Sequential mutation of a minibinder against a sensory transduction regulator

The target was a sensory transduction regulator from Gimesia aquarii, or possibly one domain of it: MNNNDINDWFDDHGLSSEVQSQFIPPSGHWQLNIGQFPVRIQTQESANRMRIVAYITGAEGISIAEYQLMMEANSHSALDARYAIDNGYIVSLFLHPFKELDLVQFMLGFYQVISCAETYGRDYTGGTLFYGASQETGNASAMEQGADSFLESLTSKIRNIRNN

The starting design was a minibinder of 66 residues: QKFREFFRQMQSYYQELQKLKKEVEEEGDDDDEDEKELLQEIIEDGYKELKKMLDEFFDKMIKENQ

Structure prediction before any mutation:
């Protein structure tokens, strides 16, 4: 991806007037609010870097137990995002090499950052429930059914091609 | 909550597409070229569908947080 791809993404969602943006090539900066969270996207094309950051709360008075929960989630359920401290704030962030980033991974990273922010102070994206956890594979919610059906279709198509 | 479950599945689907893409790219020209082209088409269609689901979810989320 490049800076124009991020602009196009916001345009495609009708958000160009709501997003505060600055461009000093090769740098890019976008800011918007998602619910109560300020979210920033920051890029440096010449350094092949980008990040997505959600600002959660001030870092003053955060207990060791709270930091431990965030550190544990960083190893498991936070996936490609992570909790961190940035300039006196508890944040969640996603970091990726910019050229190698595709739009799907960018959107997944964006949502993982928001998931960290929304679950702060509660279950921290599920804590340690991703790797080595017992997964109940019951039927997905209505919101998840489309993805499961498509994954099954994908597997069937691959099997049919490879068996012929 | 609902976000988390949806994105876990989208992430799994993305990882499966990436895994298949690597497998197809690592297969030599000695493999069936017609099979390779069909698999590449399936991969491309999969990325398009995944993007569509993520776009639809983003639009819904923005509308609900007005």
């Amino acid at each position: 991806m490049n800076n124009n791809d991020i602009n196009d993404w916001f345009d495609d969602h009708g958000l160009s007037s709501e997003v505060q943006s600055q461009f000093i090539p090769p740098s890019g900066h976008w800011q918007l609010n998602i619910g109560q969270f300020p979210v920033r996207i920051q890029t440096q094309e010449s350094a092949n870097r980008m990040r997505i950051v959600a600002y959660i709360t001030g870092a003053e008075g955060i207990s060791i137990a709270e930091y431990q929960l965030m550190m544990e989630a960083n190893s498991h359920s936070a996936l490609d995002a992570r909790y961190a401290i940035d300039n006196g704030y508890i944040v969640s962030l996603f970091l990726h090499p910019f050229k190698e980033l595709d739009l799907v991974q960018f959107m997944l990273g964006f949502y993982q950052v928001i998931s960290c922010a929304e679950t702060y102070g509660r279950d921290y994206t599920g804590g340690t429930l991703f790797y080595g956890a017992s997964q109940e594979t019951g039927n997905a919610s209505a919101m998840e059914q489309g993805a499961d059906s498509f994954l099954e279709s994908l597997t069937s198509k691959i099997r049919n091609i490879r068996n012929n | 909550q609902k976000f988390r479950e949806f994105f876990r599945q989208m992430q799994s689907y993305y990882q499966e597409l990436q895994k298949l893409k690597k497998e197809v790219e690592e297969e030599g020209d000695d493999d069936d070229e017609d099979e390779k082209e069909l698999l590449q088409e399936i991969i491309e269609d999969g990325y398009k569908e995944l993007k569509k689901m993520l776009d639809e979810f983003f639009d819904k989320m923005i509308k609900e947080n007005q």

The binder's two helices lay across a largely helical site. Target residues V104, M107, L108 and Y111 formed its hydrophobic middle, with a patch around W9, H13 and L15 and a loop bearing D123 and T125 nearby. Toward its C terminus, the target offered a nonpolar strip of F150, L151, L154, I158 and I161, flanked by the charged D148 and R162. All structures and binding changes described here were computed, not measured.

Round 1 changed R to N at position 4 and D to L at position 55. Binder R4 had formed a salt bridge with target D123 and rested on T125, while binder D55 had hydrogen-bonded to target H13. After these mutations, the predicted affinity was lower. The complex could not be modelled reliably, so the loss of polar partners was only a possible explanation.

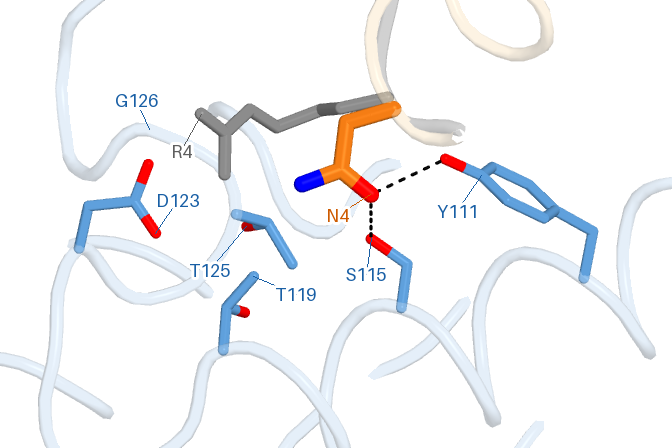
R to N at position 4 near target D123 and T125, with the old side chain gray, the new one orange and target residues blue. Here and below, any dashes link polar atoms that lie close in one sampled model; the text goes by what most predictions agree on, which may be fewer bonds.

Round 2, again on the starting design, changed Y to W at position 47 and I to L at position 62. The tyrosine had grazed target D102 and V104, and the isoleucine had touched target L15. According to the prediction, the pair made the binder worse at holding the target. Its placement was too uncertain to show why.

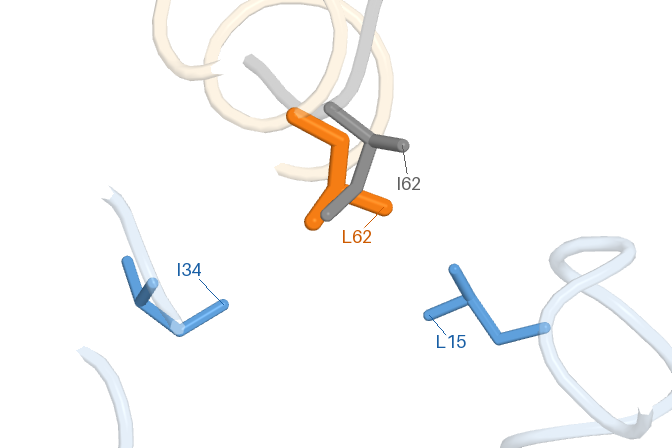
I to L at position 62, beside target L15 and I34.

Round 3 changed G to A at position 46, a point in the second helix with no lasting target contact. Computationally, this binder compared favorably with the starting design, and it became the best design so far. The new methyl group met target F150. It probably added nonpolar packing, and alanine also generally stabilizes a helix better than glycine.

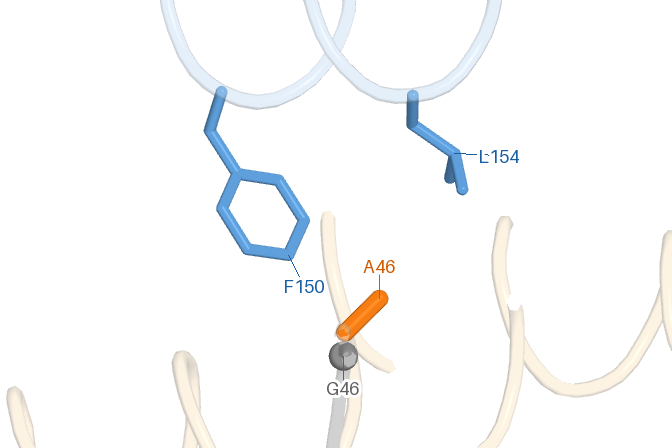
G to A at position 46, with target F150 and L154.

Round 4 changed R to A at position 8, in the first helix. The arginine had hydrogen-bonded to the backbone of target T125 and lain against F130. The predicted affinity fell, and the arginine stayed. Alanine made no stable contact, presumably being too short to reach either partner.

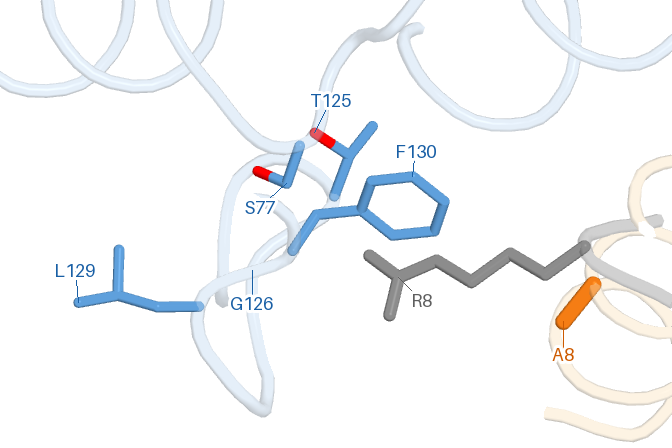
R to A at position 8, near target T125 and F130.

Round 5 changed A to K at position 46 and F to V at position 58. The alanine had touched target F150, and the phenylalanine had sat among target W9, H13, L15, F110 and Y111. The prediction left the binder about as good at holding the target, and neither mutation was kept. Lysine reached target F150 and L154, while valine touched only W9 and M107. A gain at one position may have offset a loss at the other.

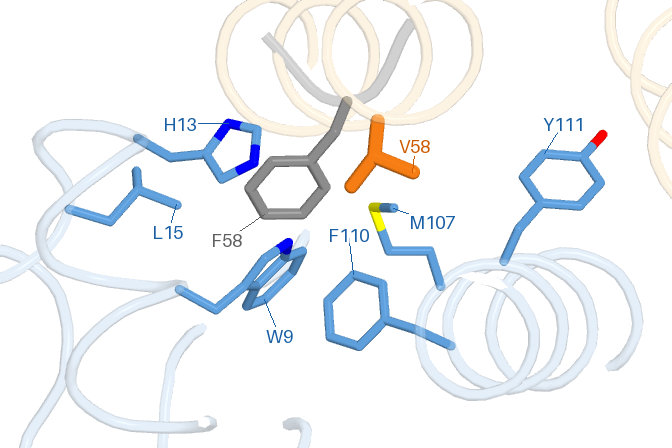
F to V at position 58, among target W9, H13, M107 and Y111.

Round 6 changed Q to L at position 66, the binder's last residue, which had hydrogen-bonded to target E18. Computationally, the variant bound comparably to the best design so far and was set aside. Leucine only brushed target L15, E18, N33 and I34, suggesting that neither terminal side chain contributed much.

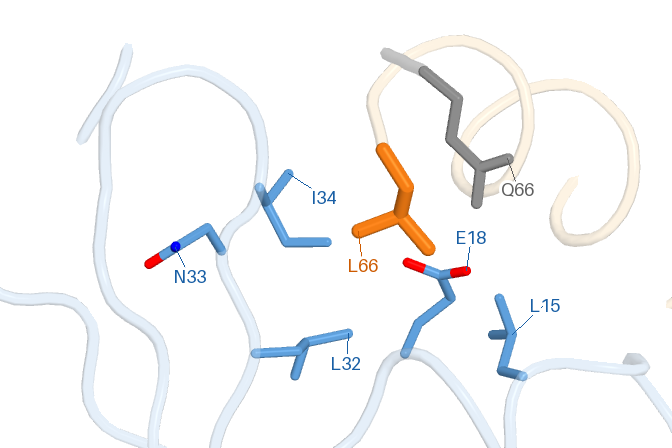
Q to L at position 66, near target E18 and I34.

Round 7 changed F to W at position 3 and F to H at position 58. Both rings had touched target Y111, the latter also occupying the patch around W9. With these mutations, the modelled affinity was lower, and both were dropped. Tryptophan met target E118 instead. Histidine hydrogen-bonded to target Y111 but lost F110. Its polarity may have suited the patch poorly, although either mutation could have been responsible.

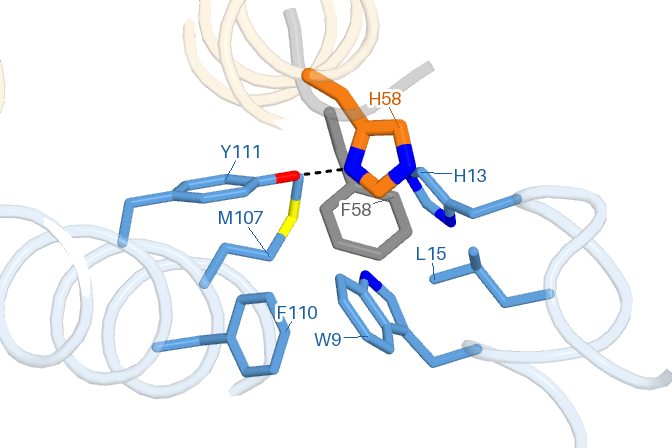
F to H at position 58, among target W9, H13, F110 and Y111.

Round 8 changed K to L at position 19, a first-helix residue without a regular target partner. According to the prediction, the binder was no better or worse at holding the target, so lysine remained. Leucine found no partner either, which probably explained the indifference.

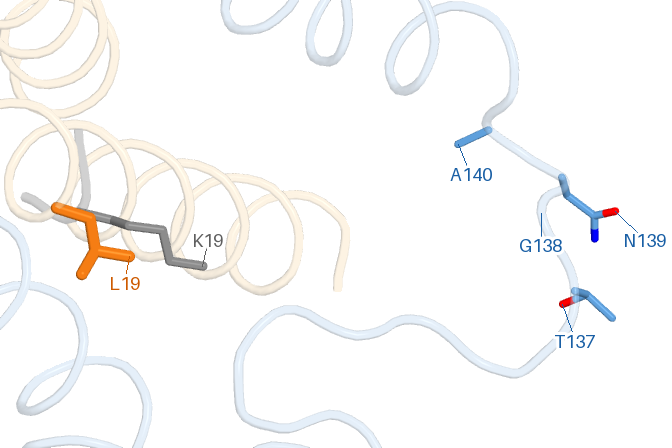
K to L at position 19, with target T137 through A140.

Round 9 changed Y to R at position 13 and E to N at position 35. The tyrosine had hydrogen-bonded to target D148 and touched F150 and L151, and the glutamate had lain against target I161 and R162. Computationally, this binder bound more favorably than the best design so far and replaced it. Arginine preserved the nonpolar contacts and formed a salt bridge with target D148, while asparagine retained only target I161. The charge pair was a plausible cause, but it was not tested alone.

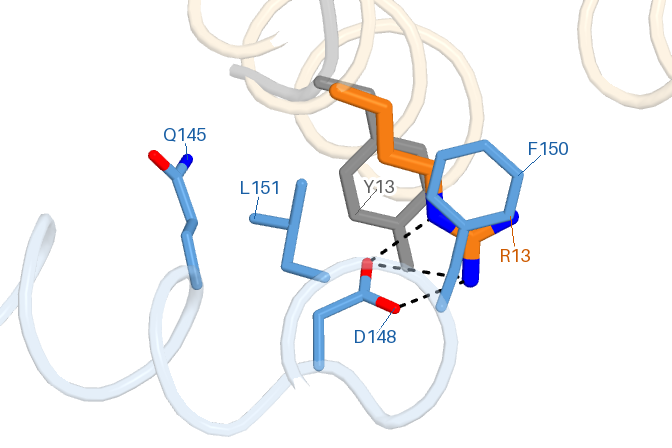
Y to R at position 13, beside target D148, F150 and L151.

Round 10 changed M to L at position 10, in the first helix, where methionine had lightly touched target L108. Afterward, the predicted affinity was far lower, and the mutation was rejected. Leucine made the same faint contact, but binder R13 lost its salt bridge to target D148, and binder L17 left target F150. The branched side chain may have disturbed how the helix was seated.

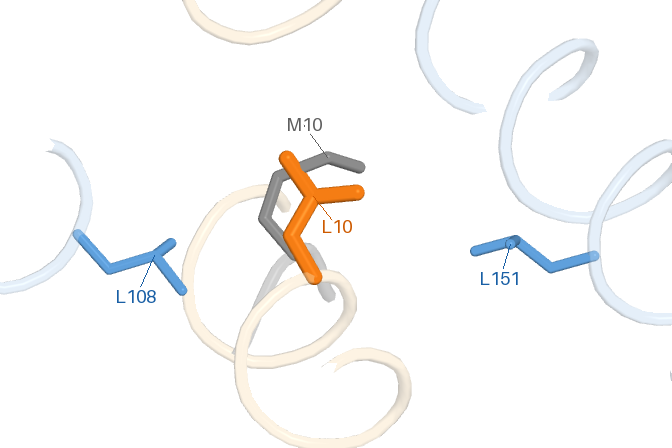
M to L at position 10, with target L108 and L151.

Round 11 changed Q to S at position 1 and N to L at position 65. The glutamine had lacked a consistent partner, and the asparagine had touched target G35. The prediction made this binder better at holding the target, and both mutations were carried forward. Serine remained free, while leucine lay against target E118 and binder I62 gained target I34. Improved packing at the end of the second helix may have helped, though the two mutations were not separated.

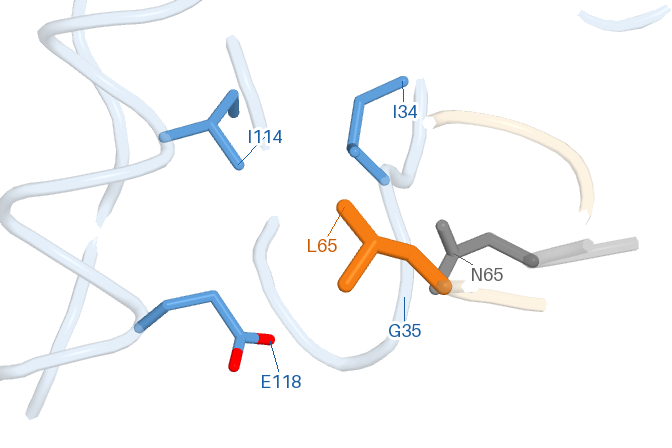
N to L at position 65, near target I34, G35 and E118.

Round 12 changed L to F at position 20 and Y to I at position 47. The leucine had contacted target L154 and I158, and the tyrosine by now hydrogen-bonded to target D102 and the backbone of V104. Computationally, the variant bound far less favorably than the best design so far and was discarded. Phenylalanine kept only target I158, and isoleucine made no lasting contact. The missing hydrogen bonds and a poorer fit of the bulky ring could both have contributed.

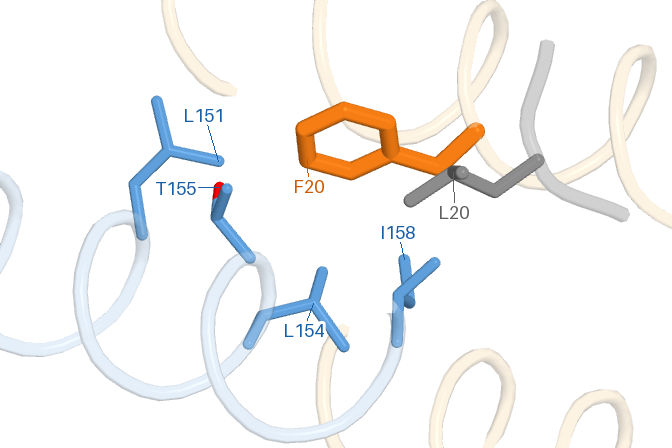
L to F at position 20, beside target L154 and I158.

Round 13 changed R to K at position 4 and I to Q at position 42. The arginine had engaged target Y111, D123 and T125, and the isoleucine had rested on target K157 and I161. After these mutations, the expected affinity was lower, and neither was retained. Lysine kept only a backbone hydrogen bond to target Y111, and glutamine touched only target I161. The binder also shifted, parting its R13 from target D148. Positive charge alone may not have sufficed at position 4, or glutamine may have been too polar for the strip.

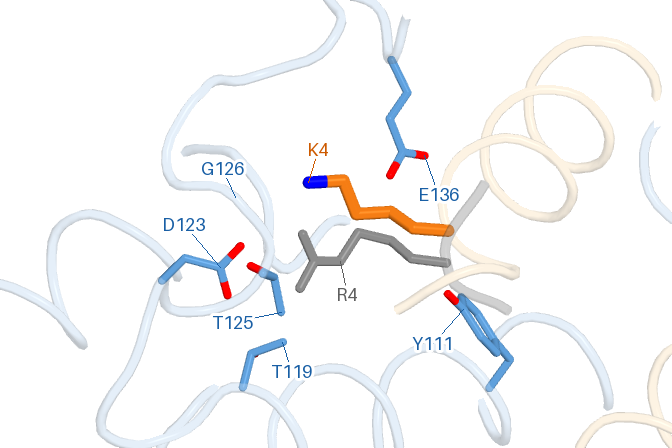
R to K at position 4, near target Y111, D123 and T125.

Round 14 changed R to V at position 4 and Q to F at position 11. The arginine had the same partners as before, and the glutamine had hydrogen-bonded to target D80. According to the prediction, the binder held the target less well, so both original residues stayed. Valine merely skimmed target S115, whereas phenylalanine settled against target L79, D80 and F130. The added packing apparently did not repay the lost polar interactions.

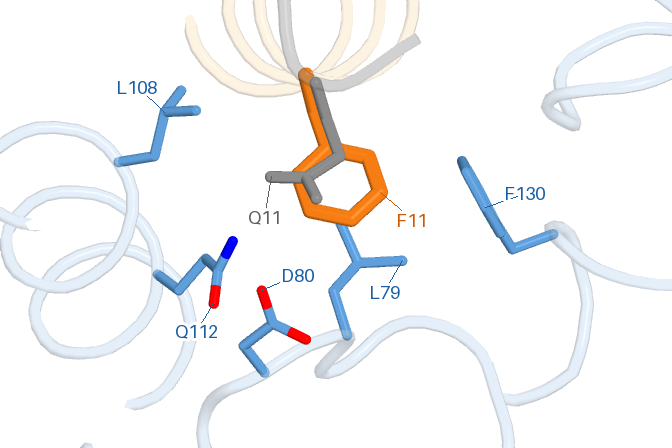
Q to F at position 11, with target L79, D80 and F130.

Round 15 changed N to Q at position 35, where asparagine had touched target I161. Computationally, the variant bound much like the best design so far and was not adopted. Glutamine added a hydrogen bond to the backbone of target I161, perhaps worth little in competition with water.

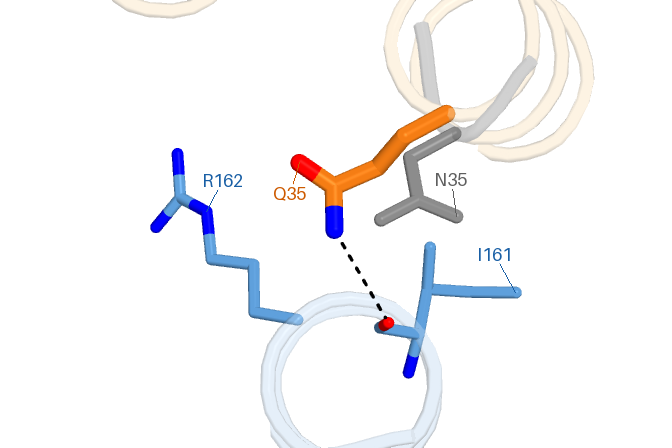
N to Q at position 35, beside target I161 and R162.

Round 16 changed F to L at position 7, in the first helix, where the ring had leaned on target Y111. After this mutation, the predicted affinity was higher, and it was kept. Leucine touched both target Y111 and Q112. Nearby, binder R4 gave up its salt bridge with target D123 and reached S77 and Y83, while binder S1 gained a backbone hydrogen bond to target D123. The smaller side chain probably let this end of the helix settle more favorably.

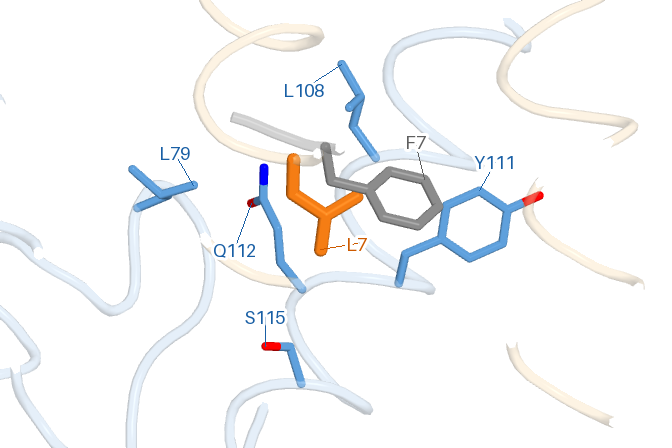
F to L at position 7, near target Y111 and Q112.

The best design overall came from round 16 and was predicted, with a confidently modelled interface, to bind far better than the start: SKFREFLRQMQSRYQELQKLKKEVEEEGDDDDEDNKELLQEIIEDAYKELKKMLDEFFDKMIKELQ

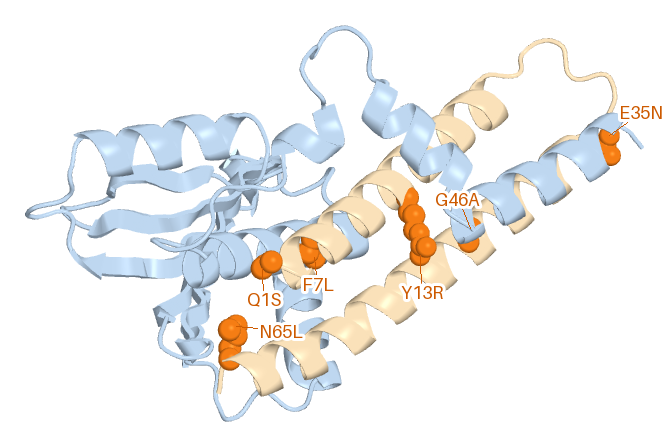
The final complex, with the target pale blue, the binder pale orange and side chains that differ from the start as orange spheres.

The binder's retained substitutions were S1, L7, R13, N35, A46 and L65, of which only L7 and A46 were introduced singly.

The predictions favored a broad hydrophobic face. Binder L17, L20, L38, L39 and I42 covered the target's strip from F150 to I161, while binder L7, Y14, L50, L54, F58 and M61 covered the target's helix from V104 to Y111 and the adjoining patch. Many of these positions were never varied, so their roles rested on modelled contacts alone. Leucine was preferred to phenylalanine at position 7, alanine to glycine at 46, and methionine strongly to leucine at 10, despite its faint contact.

Around that face, the predictions favored long polar side chains: arginine at positions 4 and 8 for the region around target T125 and F130, arginine at 13 for target D148, and tyrosine at 47 for target D102. They argued against shortening binder R8 and, less certainly because the mutations came in pairs, against replacing R4 or Y47, enlarging L20, or putting polar residues at positions 42 and 58. Extra hydrophobicity at peripheral positions 19 and 66 brought no predicted benefit.